The target was a Gfa-like protein from Pseudomonadota, possibly a single domain of it. Its binding site comprised a short helix bearing histidine, proline and serine, together with neighbouring strands and an acidic rim.

Target sequence: MHIDGQCHCGFVTYEAEIDPEEVSICYCTDCQQLTGSAFRVTASTPHPSFRLTGGEPKLYIKTADNGRKRLQFFCPECGSPIYTTGEGDDAEEIGIRVGTSNQRRELTPRSQIWCSSALPWINIGKLPGNAED

Starting 94-residue minibinder: GHHDFKPSKKYGGNPKLIKLMLELDKALKKKDFEKIRKLFFEIWKIAKKLNDPYAKKDYRYLLKRWLILAYENGKMPIPVKEARKKYIEKLKKQ

Folding the sequences together gives this model.
């Protein structure tokens, strides 16, 4: 499935090929803080299948407890989170923020993780889910 | 000398995946970046569902070759950060 998207102000733009089966929700506290929302919805794609088409996002590096770094890319003008990836061998995939895609209506989540961290008013629903990652 | 890519195993009996991996190897040698992008996506979909360790190993090998090639030819699809630059230089020495 071909998608394209942008931050809220339009400064950062991208295109990608994604598999609609590779869309997930994360309820963890980091995802809540990184998005300013109850959860984060991500479409995964291999690195070669993602391309920035305009602008340059700003980088925030989040270091996990095990020392692994997750690179959080967002628009420097409007703050919209756009995508994430890892370092070294962890950079095989790009995680795209579904809300930035013009095709977001077609990007229904197929799985969910960190369900034990979901805010108490969230209905987790019937998706396949893990208490943790 | 130069090492040609040879698929490690049958990839759990998936001959289509073997063919796609060989096509990707040829596309990398020709620097055909549009074909490389399309082949990586198709291989990724199959390899992820197959969950075969030999397919994963060969996929990672071809991905590392793409990373070096894209960097050297100014074809990186996202900004190159210092840590990624260091990683690419390390791969080139292997």
């Amino acid at each position: 499935m071909h998608i394209d998207g942008q931050c809220h102000c339009g400064f950062v733009t991208y295109e990608a090929e994604i598999d609609p089966e590779e869309v997930s929700i994360c309820y963890c506290t980091d995802c809540q803080q990184l998005t300013g929302s109850a959860f984060r919805v991500t479409a995964s794609t291999p690195h070669p299948s993602f391309r920035l088409t305009g602008g340059e996002p700003k980088l925030y590096i989040k270091t996990a407890d095990n020392g692994r770094k997750r690179l959080q890319f967002f628009c420097p003008e409007c703050g919209s989170p756009i995508y994430t990836t890892g370092e070294g061998d962890d950079a095989e995939e790009i995680g795209i923020r579904v809300g930035t895609s013009n095709q977001r209506r077609e990007l229904t989540p197929r799985s969910q993780i960190w369900c034990s961290s979901a805010l108490p008013w969230i209905n987790i629903g019937k998706l396949p889910g893990n208490a943790e990652d | 000398g130069h090492h040609d890519f040879k698929p490690s195993k049958k990839y759990g009996g998936n001959p289509k995946l073997i063919k796609l991996m060989l096509e990707l190897d040829k596309a990398l040698k020709k620097k055909d970046f549009e074909k490389i992008r399309k082949l990586f996506f198709e291989i990724w979909k199959i390899a992820k569902k197959l969950n075969d360790p030999y397919a994963k190993k060969d996929y990672r090998y071809l991905l590392k070759r793409w990373l070096i090639l894209a960097y050297e030819n100014g074809k990186m699809p996202i900004p190159v950060k210092e840590a990624r630059k260091k990683y690419i230089e390390k791969l080139k020495k292997q």

All structures and binding outcomes were computed, and none was tested experimentally.

Variant 1, L63F+K64R, gave a large predicted gain over the start and became the baseline. Binder Phe63 kept the leucine's contacts with target Pro48 and Glu92 and added His47 and Ala91, while Arg64 preserved the salt bridge to target Asp89. Broader aromatic packing plausibly helped, although neither mutation was tested alone.

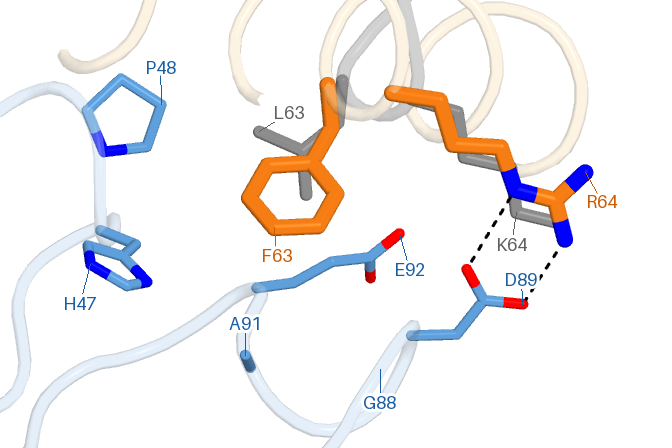
L63F+K64R near target His47, Pro48, Asp89 and Glu92, with old side chains gray, new ones orange and target residues blue. In every panel, a dashed line is a polar contact in that particular model; the text goes by what most predictions agree on, which may be fewer bonds.

Variant 2, W44Q, was predicted to bind far worse and was dropped. Binder Trp44 had lain against target Asp19, Glu22 and Ser44 through Pro46, and hydrogen-bonded to Glu93. With glutamine the binder could not be placed reliably, suggesting that the broad indole ring anchored it.

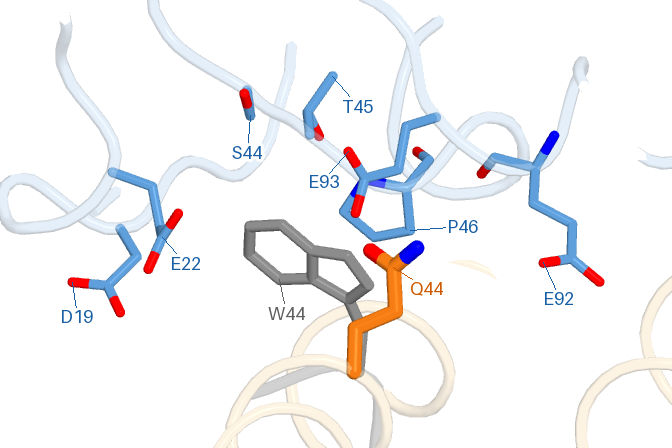
W44Q laid onto the earlier pose, near target Asp19, Glu22, Pro46 and Glu93.

Variant 3, W44Y+F63R, caused a large predicted loss and was discarded. It replaced both the indole over target Pro46 and the phenyl ring over His47 and Pro48. No dependable binding geometry emerged, and the two effects could not be separated.

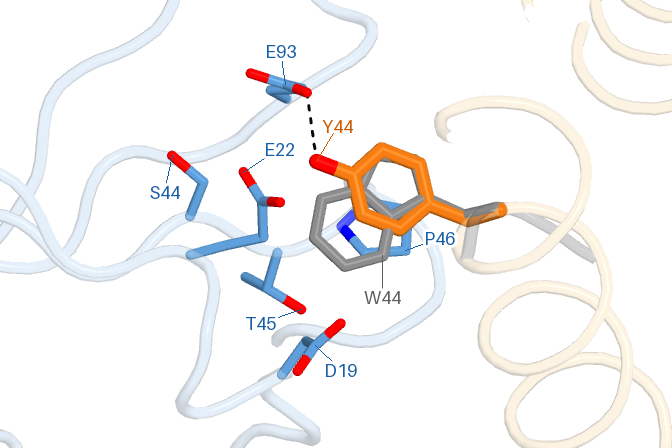
W44Y near target Asp19, Glu22, Pro46 and Glu93.

Variant 4, S8P+F63Y+W66Y, was predicted to improve binding and became the baseline. Binder Tyr63 added hydrogen bonds to target His47 and the Ala91 backbone, Tyr66 retained target Pro48 but lost His47, and position 8 made no lasting contact. The new hydroxyl at 63 was a plausible, unproven source of the gain.

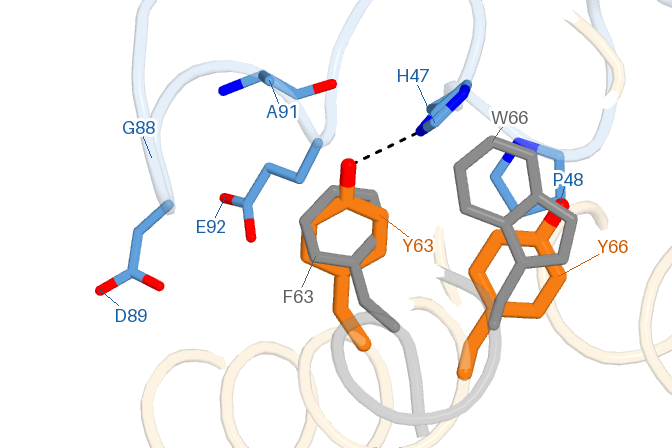
F63Y+W66Y near target His47, Pro48, Ala91 and Glu92.

Variant 5, R84L+Y87L, left predicted affinity essentially unchanged and was not retained. Hydrogen bonds from binder Arg84 to target His47 and from binder Tyr87 to target Asp89 gave way to leucine packing against Ala91, Gly88 and Asp89. Those bonds appeared replaceable.

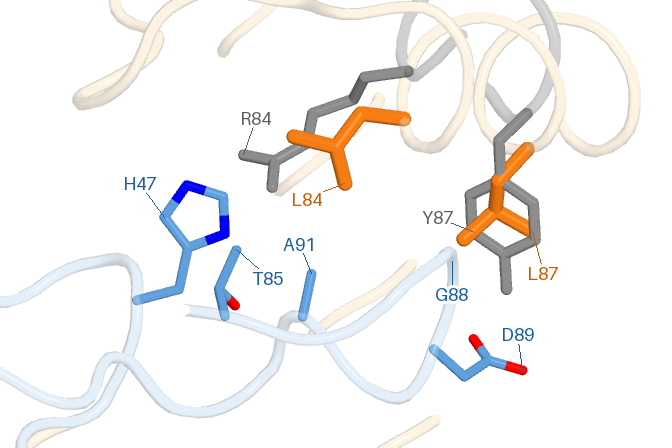
R84L+Y87L near target His47, Gly88, Asp89 and Ala91.

Variant 6, K81T, increased predicted affinity and was carried forward. This binder loop position gave up a salt bridge to target Glu56, and threonine only grazed Leu59 and Leu71. Elsewhere, binder Arg37 gained contacts with target Glu15 and Ser49, but the local changes did not explain the gain.

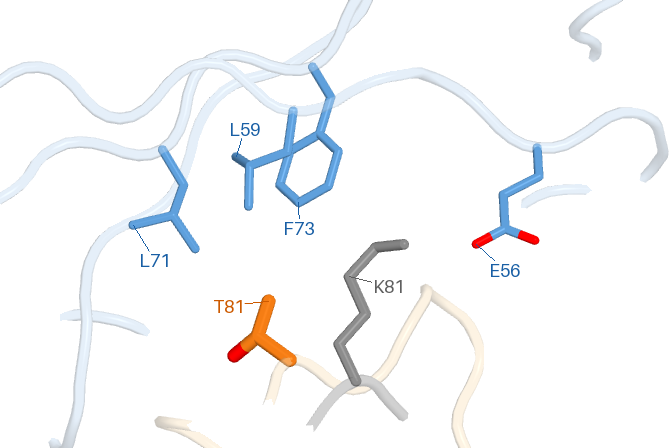
K81T near target Glu56, Leu59 and Leu71.

Variant 7, Y66Q, was predicted to weaken binding, so the baseline stood. Glutamine still touched target Pro48, while binder Arg37 lost its bonds to target Glu15 and Ser49. An aromatic face probably suited the proline ring better than a flexible amide did.

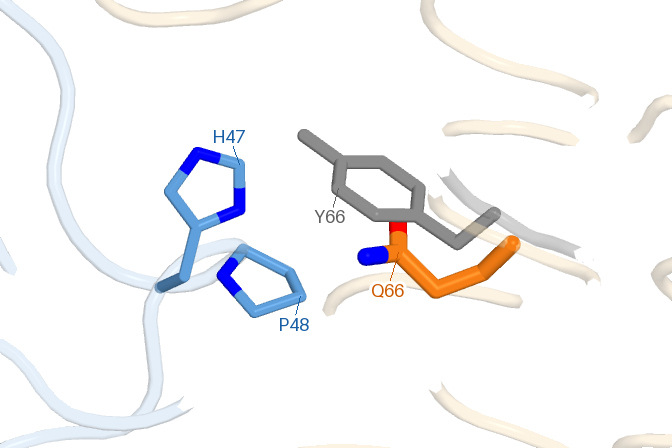
Y66Q near target His47 and Pro48.

Variant 8, L67Y+R84Y, brought a predicted loss and was set aside. Binder Tyr67 rested more fully on target His47 than leucine had, whereas Tyr84 only brushed it and lacked arginine's faint contacts with Gly86 and Ala91. Two extra rings may have fitted poorly around this histidine.

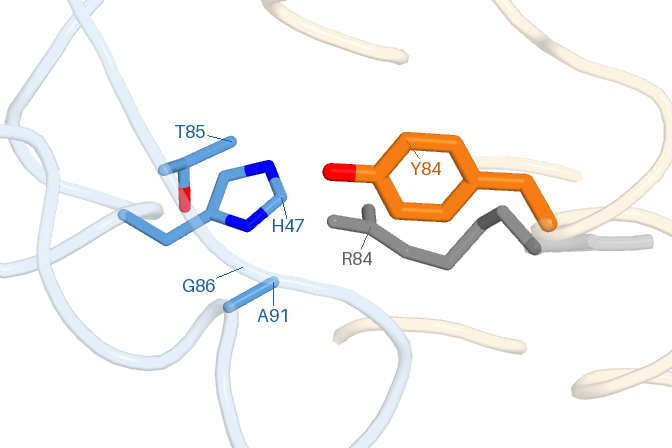
R84Y near target His47, Gly86 and Ala91.

Variant 9, Y66W+R84E, was predicted to strengthen binding and became the baseline. Binder Trp66 covered target His47 as well as Pro48, and Glu84 replaced arginine's glancing contacts with a hydrogen bond to the target Gly88 backbone. Either the wider ring or the new bond could have contributed.

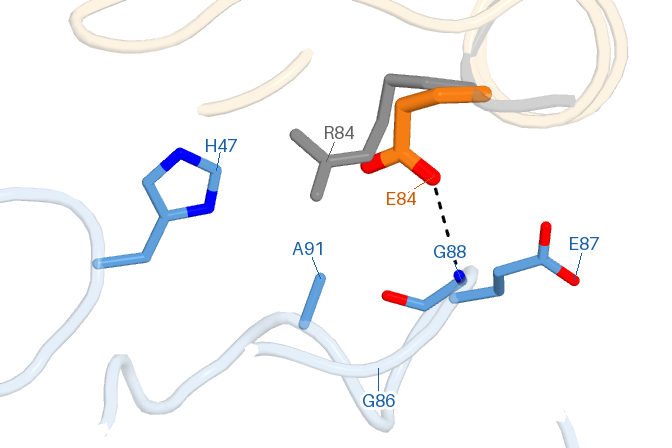
R84E near target His47, Gly88 and Ala91.

Variant 10, K48N+W66Y, decreased predicted affinity and was dropped. Binder Lys48 had formed salt bridges with target Glu22 and Glu93, which the short, neutral asparagine scarcely reached, and Tyr66 lost the contact with target His47. Lost charge pairing was a likely, though not isolated, cause.

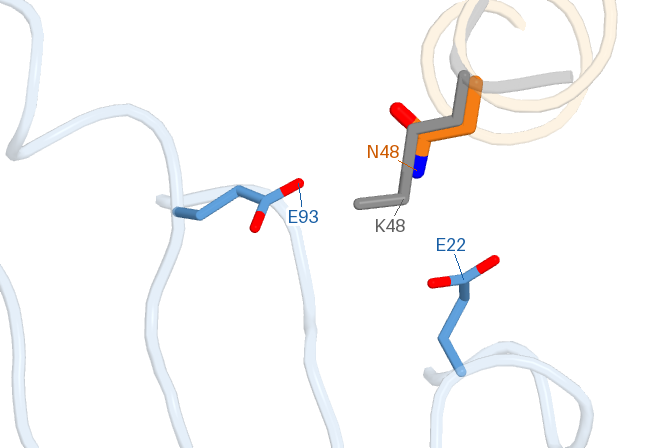
K48N near target Glu22 and Glu93.

Variant 11, W44H+P77Y, was predicted to bind about as well as the baseline, which stood. Binder His44 covered less surface than tryptophan but kept the packing on target Pro46 and the hydrogen bond to Glu93, perhaps because it also offers a ring NH. Binder Tyr77 preserved the main-chain hydrogen bond to target Leu52.

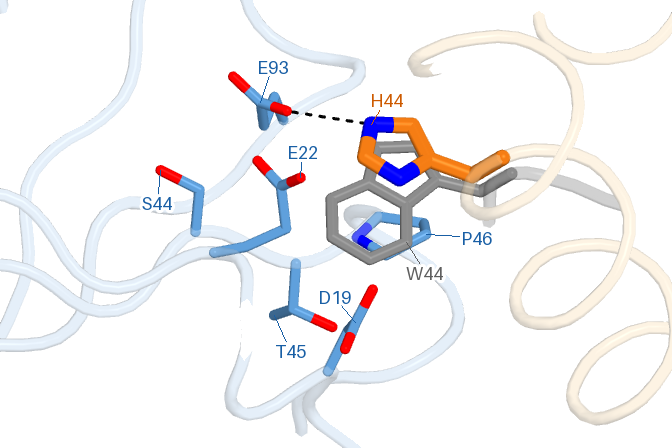
W44H near target Glu22, Pro46 and Glu93.

Variant 12, G13Y+Y63F+W66Y, made little difference to predicted binding and was not kept. Binder Phe63 lost the hydrogen bonds to target His47 and Ala91 but packed against both, Tyr66 touched only Pro48, and position 13 had no stable target contact. This cautioned against crediting the gains of variants 4 and 9 solely to Tyr63 or Trp66.

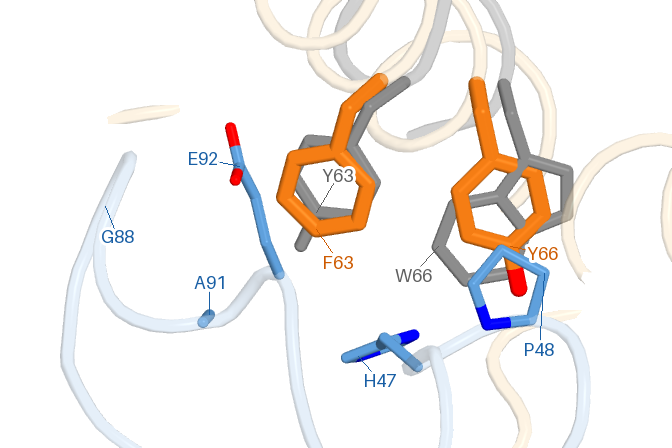
Y63F+W66Y near target His47, Pro48, Ala91 and Glu92.

Variant 13, W44V+P77T, was predicted to impair binding severely and was discarded. The binder shifted, and neither new residue held the target, forfeiting the packing around Pro46 and the bond to Leu52. Valine's lack of a ring and a side-chain donor was a likely cause, though Thr77 may have contributed.

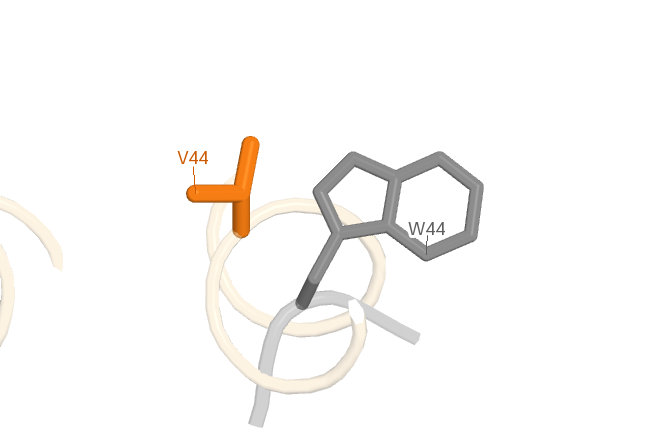
W44V with the old binder laid onto the new pose and no target residue close enough to draw.

Variant 14, R37A+F40Y, sharply decreased predicted affinity and was rejected. Binder Arg37 had bonded to target Glu17 and Ser49, and binder Phe40 had rested on target Pro48. The binder moved and both positions disengaged, possibly reflecting the lost charge, the added hydroxyl or both.

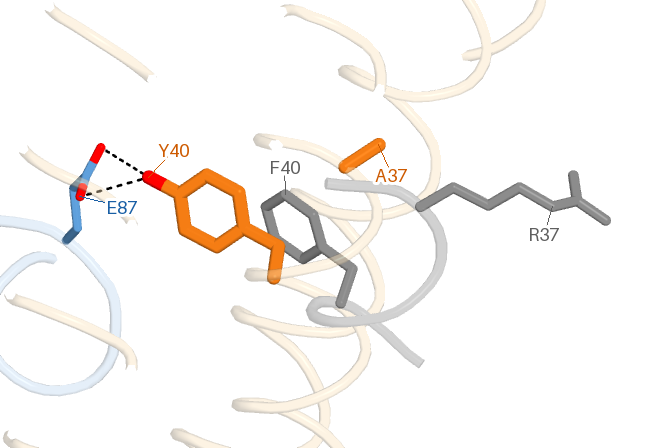
R37A+F40Y with the old binder laid onto the new pose, near target Glu87.

Variant 15, F41L+R60K, produced no clear predicted change, leaving the baseline in place. Binder Leu41 kept target Glu17 and Ile18 but lost Asp19 and Pro46, while Lys60 paired with target Asp89 but no longer Glu92. A smaller hydrophobe and another cation apparently sufficed.

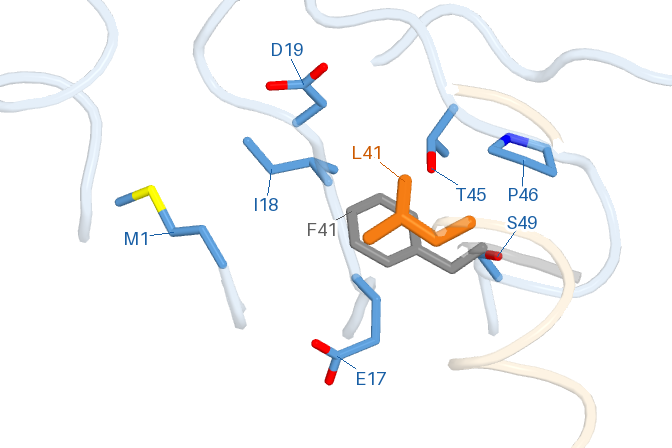
F41L near target Glu17, Ile18, Asp19 and Pro46.

Variant 16, A55V+I68L, was neutral for predicted binding and was not adopted. Both positions lay in the binder's third helix without persistent target contacts before or after, consistent with tolerance of these conservative mutations.

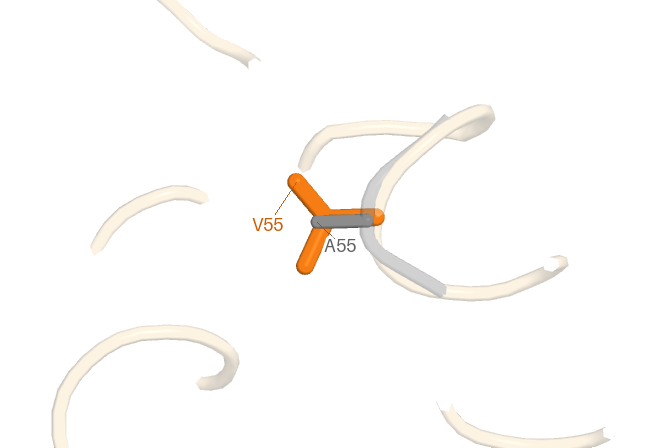
A55V, with no target residue close enough to draw.

Variant 17, F40Q, left predicted affinity about level and was not kept. Glutamine still lay against target Pro48, so a ring seemed unnecessary here. Binder Arg37 lost its bonds to target Glu17 and Ser49 without evident cost, suggesting that their loss alone did not explain variant 14.

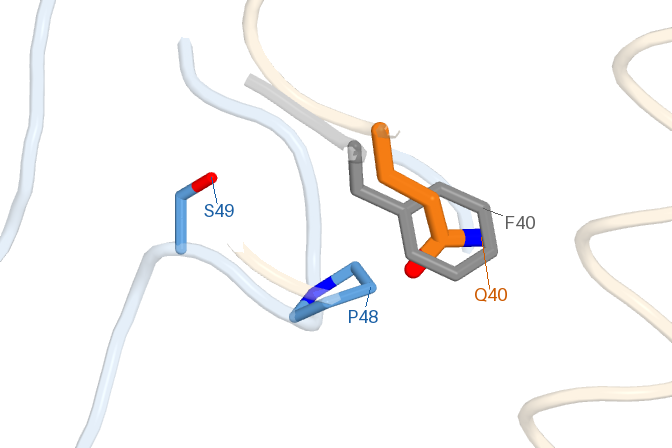
F40Q near target Pro48 and Ser49.

The best design was variant 9, which carried S8P+L63Y+K64R+K81T+R84E relative to the start. It was predicted to bind far better than the start, with a confidently modelled interface.

Final sequence: GHHDFKPPKKYGGNPKLIKLMLELDKALKKKDFEKIRKLFFEIWKIAKKLNDPYAKKDYRYLYRRWLILAYENGKMPIPVTEAEKKYIEKLKKQ

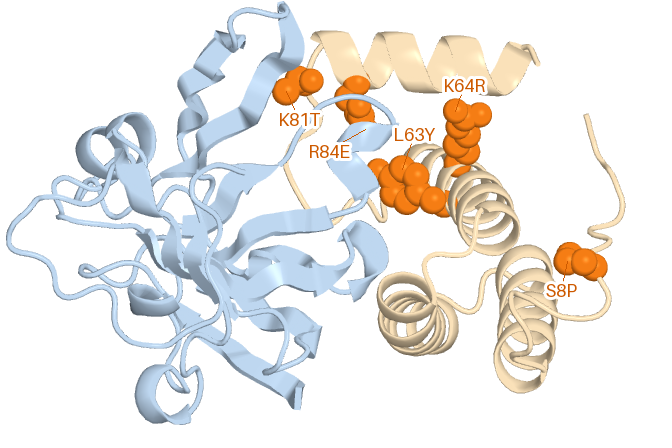
The final complex, with the target pale blue, the binder pale orange and side chains that differ from the start as orange spheres.

Overall, the predictions favored aromatic packing around target Pro46, His47 and Pro48. Binder position 44 appeared to need a ring able to hydrogen-bond to target Glu93, either tryptophan or histidine. Position 63 suited tyrosine or phenylalanine, and position 66 tryptophan or tyrosine. Around this core, the favored designs met the acidic rim with cations: binder Lys48 against target Glu22 and Glu93, and lysine or arginine at 60 and 64 against Asp89. The binder loop added a backbone bond from position 77 to target Leu52, and threonine was preferred to lysine at 81.

The predictions argued against glutamine at binder position 44 or 66. Less certainly, because these mutations came in pairs, they also disfavored valine or tyrosine at 44, arginine at 63, removing the charge at 48, tyrosines at both 67 and 84, and R37A+F40Y.